An antibody Fv against a DUF2283 domain

How does an antibody grip a surface where greasy side chains lie among charges and exposed backbone groups? This site, on a DUF2283 domain-containing protein from Ignisphaera, offered nonpolar strand residues bordered by polar and charged ones, with a helix alongside. Covering such a surface means shedding water, and buried polar groups generally need new partners. Every structure and binding change here was computed, and none was measured in the lab.

Target sequence: MSGVKLMDEGNEEYVVDLKSLGNAKIIYNSVTDTLHIIIDEGEADKAMLLENNIVVRIRNGRVIEIGIPDITKIIQE

Starting Fv: VH: EVQLVESGGGLVQPGGSLRLSCAASGFTFSGRPMHWVRQAPGKGLEWVASILPSNGHTYYADSVKGRFTISADTSKNTAYLQMNSLRAEDTAVYYCARQYNAGLGYWGQGTLVTVSS VL: DIQMTQSPSSLSASVGDRVTITCRASQRTDFDDLLAWYQQKPGKAPKLLIYSASTLLSGVPSRFSGSRSGTDFTLTISSLQPEDFATYYCQQDYGGRIATFGQGTKVEIK

Modelled complex:
């Protein structure tokens, strides 16, 4: 299986391509304290807020970016 | 079904304290934030405080920092807002709300807090 | 801090009219596409209509839609109905961090 599916409270499915994760760019924004995992460049057609305030950006049902805000707070735990 | 019921509002003098409760049912506290939002009579909505119950992280509006404390008791499925050093401008209906995706999807009926001499 | 400015503050419209309400964020952020629209009727709690700028909550009539262009967000009611008489708020929020509401837009039926 090359993809992992995510489900939200409304039972919508989103695909994370595991092979694409190996090539993801990782960017830290120190102004917003957010770790960005960029799987694919370009514009999302949807953004979702998941449990634990994880943000996903989606294009054509596939996750193209994962954002983890407050990353320094999470690390200190 | 998801229900949120606020309680604890009332009349209090400036400088006083009050504790609001938000009893939740139809879901278990999790990695979705709980919020307090207030609305002064005839005015718009103002976010007050939030808590992420899974890790206990809290967030406050500047207008209430140092005076208000949000907390959650997962064993009672209840969120709280401890309000200290109350001022006349804190007079409002206080709603609790639960996050649904990128919005406040579930709201209680509100509880009125009046701060007056 | 992100400031949300709604326009107009109020409007009057007839049943069947197309209504447009605009909300503008003071700056771009990492998560500015996480914008919600709410409807509130007098004496009632707000109800969520739209989240993530354009996603309609299940059960909300399809005459409601949301869109985004940069820091400008728009709520549109394609054909106003008598039950749409309410005050509307936008809000930018990502889990309670920097969660600000617009000042509201009151929609009155002529």

Numbering is sequential along each chain. Binder residues are marked heavy or light, and unmarked residues belong to the target. Each round was compared with the template, the best design up to that point.

Round 1 combined heavy N101→S and light D30→N. Heavy N101, in CDR-H3, lay against M48 and hydrogen-bonded to the L49 backbone. Light D30, in CDR-L1, hydrogen-bonded to N29, T32 and H36 and had a backbone hydrogen bond with R57. With these mutations, the Fv was predicted to bind far worse, and no reliable pose emerged. Asparagine replaces an accepting oxygen with a donating amide, which may have upset the light D30 network.

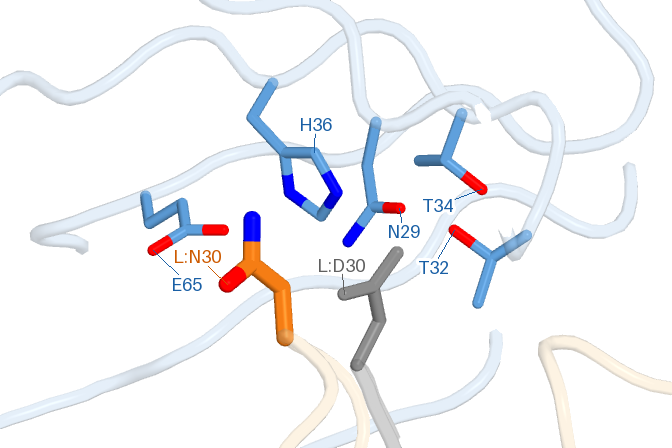
Light D30→N near N29, T32 and H36, with the old side chain gray, the new one orange and target residues blue. Dashes in these pictures mark polar contacts in a single prediction; the text follows the consensus of the predictions, so the two can differ.

Round 2 made heavy Y100→E and light F31→H. The tyrosine rested on E9, and the phenylalanine covered T34, H36, V55 and P69. Predicted binding dropped sharply, leaving the complex uncertain. Either mutation could have been responsible: glutamate could repel E9, and histidine is polar for a partly greasy patch.

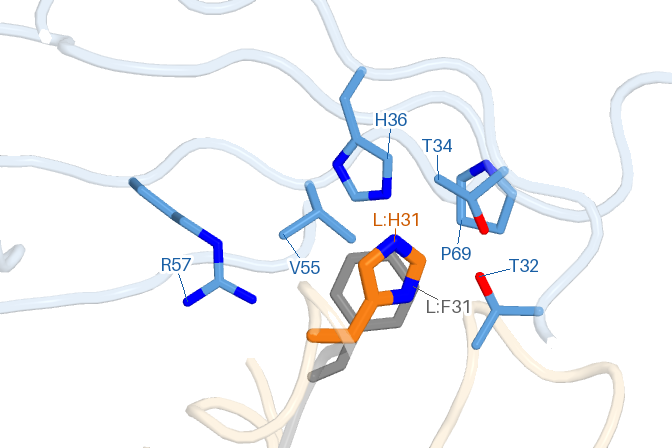
Light F31→H beside T34, H36, V55 and P69.

Round 3 tried heavy N55→D and heavy Y59→R in CDR-H2. The asparagine had no lasting contact, while the tyrosine hydrogen-bonded to D70. The computed verdict was an equivalent binder, and the template stayed. Heavy D55 remained unengaged. Heavy R59 formed a salt bridge with D70 but sat near the positive K73, so attraction and repulsion may have cancelled.

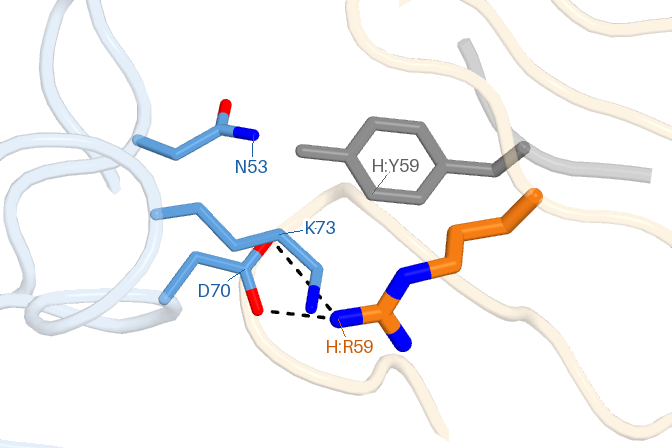
Heavy Y59→R with N53, D70 and K73.

Round 4 paired heavy A102→Y, at a residue that only grazed L49, with light D30→S in the polar network. Expected binding was severely impaired, and the Fv could not be placed with confidence. Serine lacks aspartate's charge and reach, though the bulky tyrosine might also have crowded the interface.

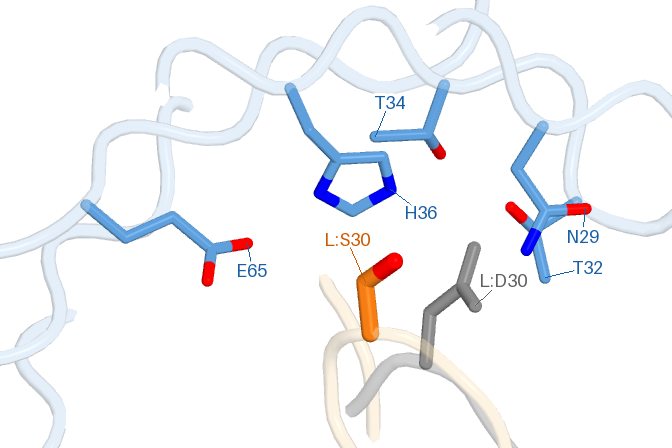
Light D30→S near N29, T32 and H36.

Round 5 made light D30→L, again facing N29, T32 and H36, and light Y94→L, at a CDR-L3 residue without a regular target partner. So changed, the Fv was predicted to bind much more weakly, with no dependable pose. Leucine resembles aspartate in shape, but its side chain cannot hydrogen-bond, which probably mattered here.

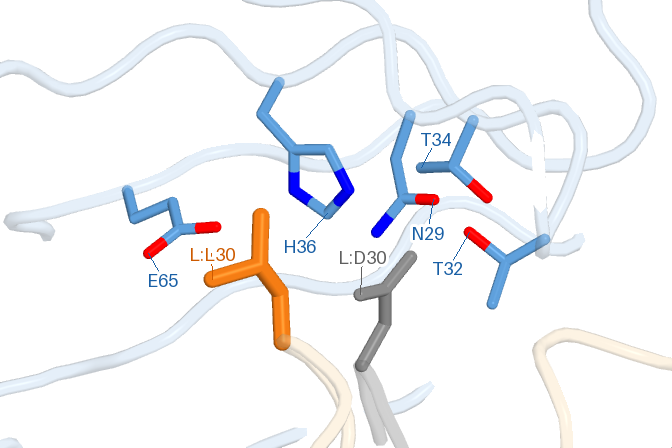
Light D30→L among N29, T32, T34 and H36.

Round 6 joined heavy H57→S, where histidine leaned on K73, with heavy N101→S, beside M48 and L49. Modelled binding fell. Heavy S101 kept the L49 backbone bond but left M48, and heavy S57 lost touch with the target. Reduced packing was the likely cost, despite closer contact between light D33 and R57. Because a pose survived with heavy S101, light D30→N became the stronger suspect for round 1.

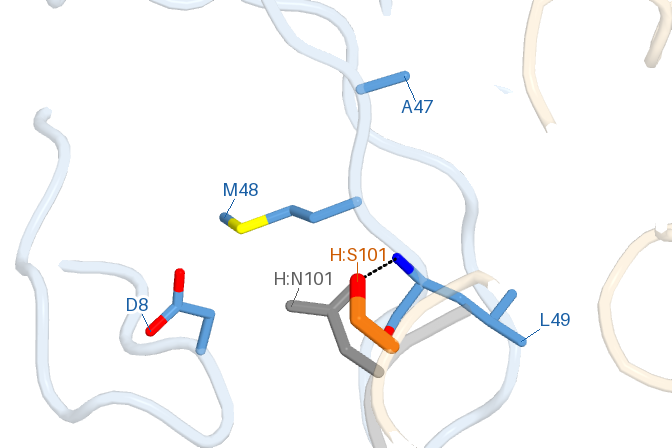
Heavy N101→S beside A47, M48 and L49.

Round 7 introduced heavy A102→S, at the fringe of L49, and light G95→L, where the glycine backbone hydrogen-bonded to N53. The prediction was for a greatly impaired binder. The serine still only brushed L49. The leucine reached V55 and P69, but the N53 bond disappeared and heavy R32 came off L50. The extra bulk may have pushed the loop out of position.

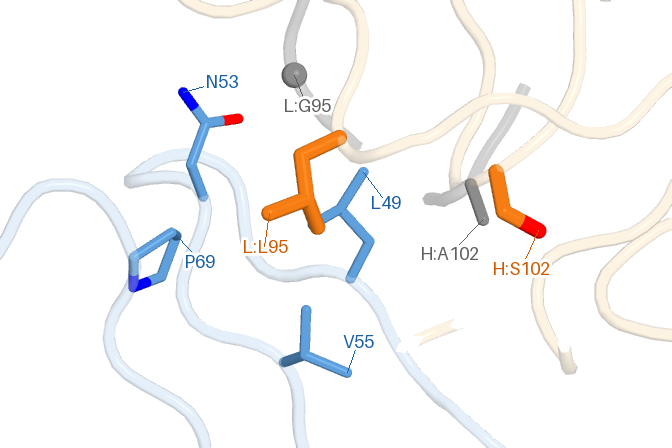
Light G95→L and heavy A102→S with L49, N53, V55 and P69.

Round 8 made heavy Y100→M over E9 and light D30→Y opposite N29, T32 and H36. Predicted binding was heavily impaired, without a credible pose. Every replacement of light D30 had now ended this way, suggesting a need for its compact carboxylate, although none was tested alone.

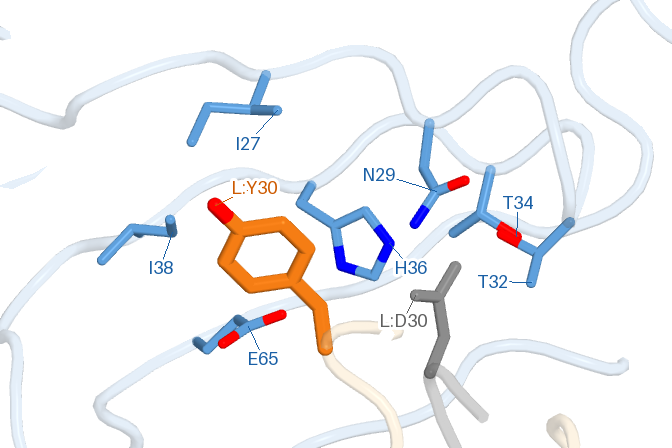
Light D30→Y near N29, T32, H36 and I38.

Round 9 changed the unengaged heavy N55→S and made light R97→H, where arginine hydrogen-bonded to the T32 backbone. With this pair, the Fv was expected to bind worse. Heavy S55 found no partner, and light H97 bonded to D70 instead of T32. Histidine was probably too short to reach the original partner.

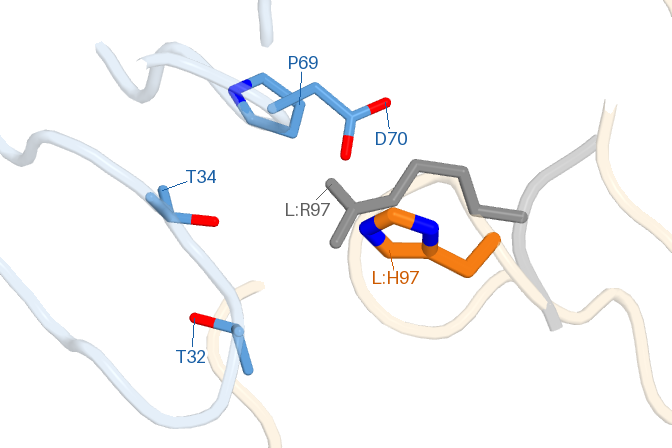
Light R97→H with T32, T34, P69 and D70.

Round 10 combined light Y94→L, which had no stable contact, with light G95→D beside N53. Computed binding dropped steeply, and the pose was unresolved. Aspartate may have brought unwelcome size and charge near V55 and P69. However, light Y94→L also appeared in round 5, so the tyrosine might have supported the loop.

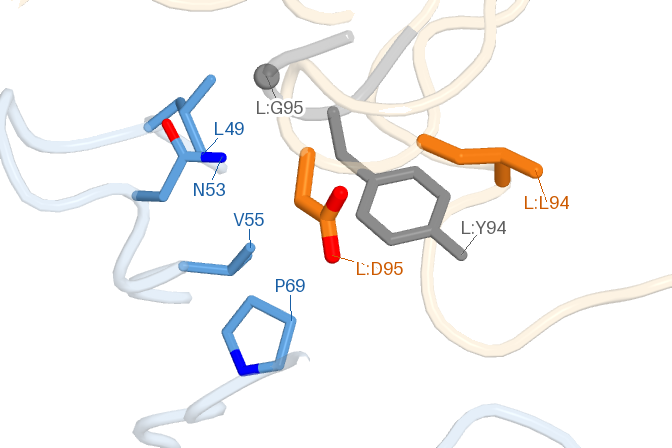
Light G95→D and light Y94→L near L49, N53, V55 and P69.

Round 11 made heavy P33→D, where proline skimmed N53, and light L34→R, where leucine nestled against A47 and V55. The modelled verdict was a much poorer binder with no trustworthy placement. A charge on that nonpolar patch was plausibly costly, and losing proline could have loosened CDR-H1.

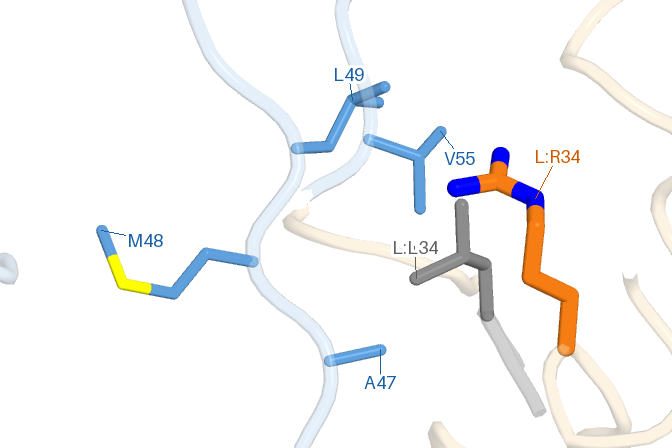
Light L34→R beside A47, M48, L49 and V55.

Round 12 tried light D33→P and light R97→I, whose original side chains formed a salt bridge with R57 and a hydrogen bond to the T32 backbone, respectively. Predicted binding was impaired. Proline settled against K46 and A47, and isoleucine against P69. Elsewhere, heavy P33 gained contact with N53 and heavy H57 with D70, while heavy R32 left L50 and light D30 packed less on T32. The gains apparently did not repay the lost polar links.

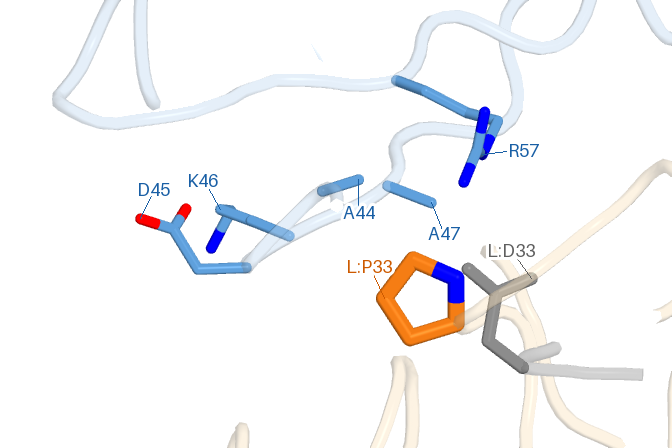
Light D33→P with D45, K46, A47 and R57.

Round 13 made heavy R32→N and light F31→S. The arginine lay across E9, L50 and E51, with a salt bridge to E9 and a bond to the L49 backbone. The phenylalanine covered the patch around V55. With both shortened, the Fv was predicted to bind far worse and had no convincing pose. Each mutation probably removed an anchor, though their shares could not be separated.

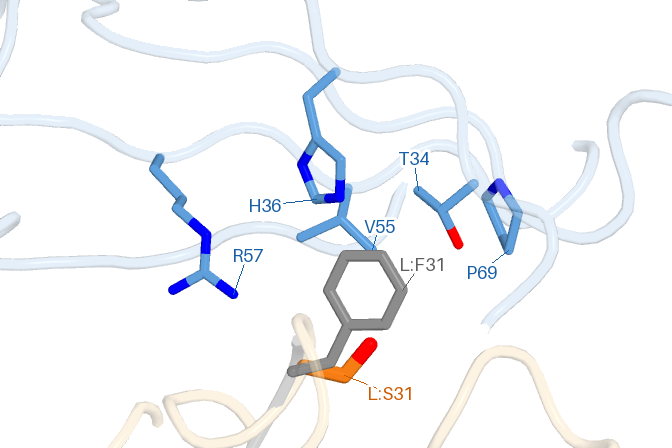
Light F31→S facing T34, H36, V55 and P69.

Round 14 paired light T55→S, at a CDR-L2 residue just touching K46, with light G95→A beside N53. Predicted binding rose, and this design became the template. The serine made no lasting contact. The alanine kept the N53 backbone bond and added packing against P69. A methyl group seemed to fit where leucine and aspartate had not, although neither mutation was isolated.

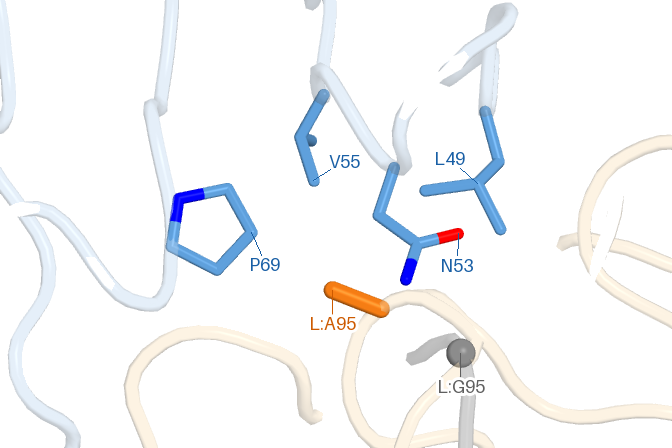
Light G95→A with L49, N53, V55 and P69, the old binder laid onto the new pose.

Round 15 made heavy H57→K and light A95→I. In the new template, the histidine touched K73 and hydrogen-bonded to E77, while the alanine engaged N53 and P69. The computed verdict was a far weaker binder, so the template stood. Lysine lost the E77 bond and put like charge beside K73. Isoleucine touched N53 and P69 but lost the backbone bond, as leucine had, and light R97 left P69. Repulsion and crowding may both have contributed.

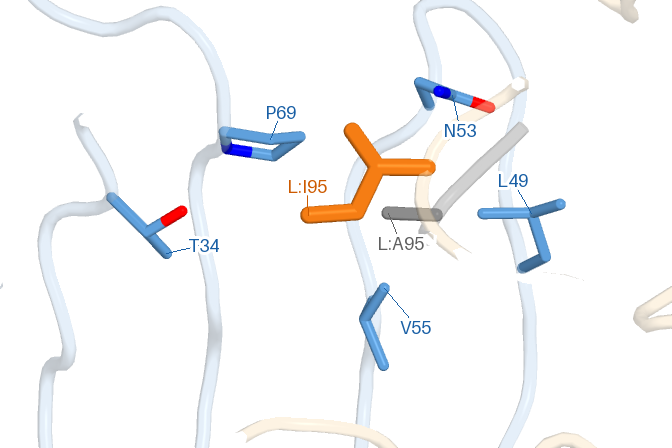
Light A95→I near L49, N53, V55 and P69.

Round 16 made heavy N55→R, at a residue now grazing E77, and heavy H57→Y, next to K73 and E77. Expected binding improved, and both were kept. Arginine lay against I74 and formed a salt bridge with E77, perhaps through reach that aspartate and serine lacked. Tyrosine spread over D70, K73 and I74, hydrogen-bonding to E77 and the I74 backbone, while heavy G31 gained a backbone bond to E51. A broad, neutral ring seemed to suit this helix better than serine or lysine, though the credit belonged to the pair.

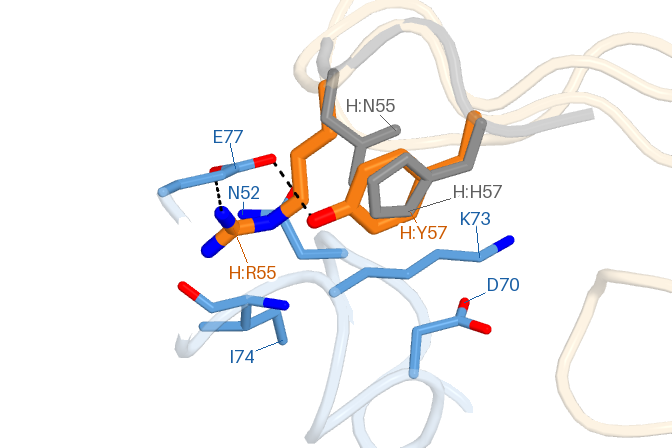
Heavy H57→Y and heavy N55→R with D70, K73, I74 and E77.

The best design overall carried light T55→S, light G95→A, heavy N55→R and heavy H57→Y. It was predicted to bind far better than the starting Fv, with a confidently modelled interface.

Final Fv: VH: EVQLVESGGGLVQPGGSLRLSCAASGFTFSGRPMHWVRQAPGKGLEWVASILPSRGYTYYADSVKGRFTISADTSKNTAYLQMNSLRAEDTAVYYCARQYNAGLGYWGQGTLVTVSS VL: DIQMTQSPSSLSASVGDRVTITCRASQRTDFDDLLAWYQQKPGKAPKLLIYSASSLLSGVPSRFSGSRSGTDFTLTISSLQPEDFATYYCQQDYAGRIATFGQGTKVEIK

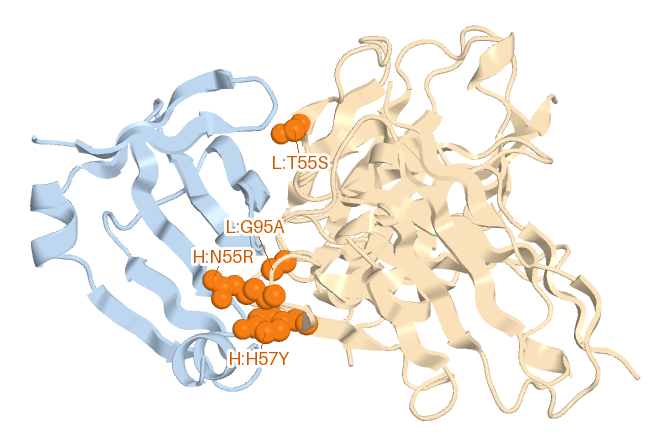
The final complex, with the target pale blue, the binder pale orange and side chains that differ from the start as orange spheres.

With every mutation tested in a pair, the lessons remained inferences. On the light chain, the predictions favored aspartate at 30 for N29, T32 and H36, with nonpolar F31 and L34 over V55. They also favored light D33 opposite R57, light R97 reaching T32 and D70, and a small alanine at light 95 that touched P69 while keeping the N53 bond. On the heavy chain, they favored R32 and Y100 around E9, N101 along M48 and L49, and R55 and Y57 against I74 and E77. They disfavored shrinking these anchors, putting charge on the nonpolar patch, setting lysine beside K73, and adding bulk at the expense of a backbone hydrogen bond.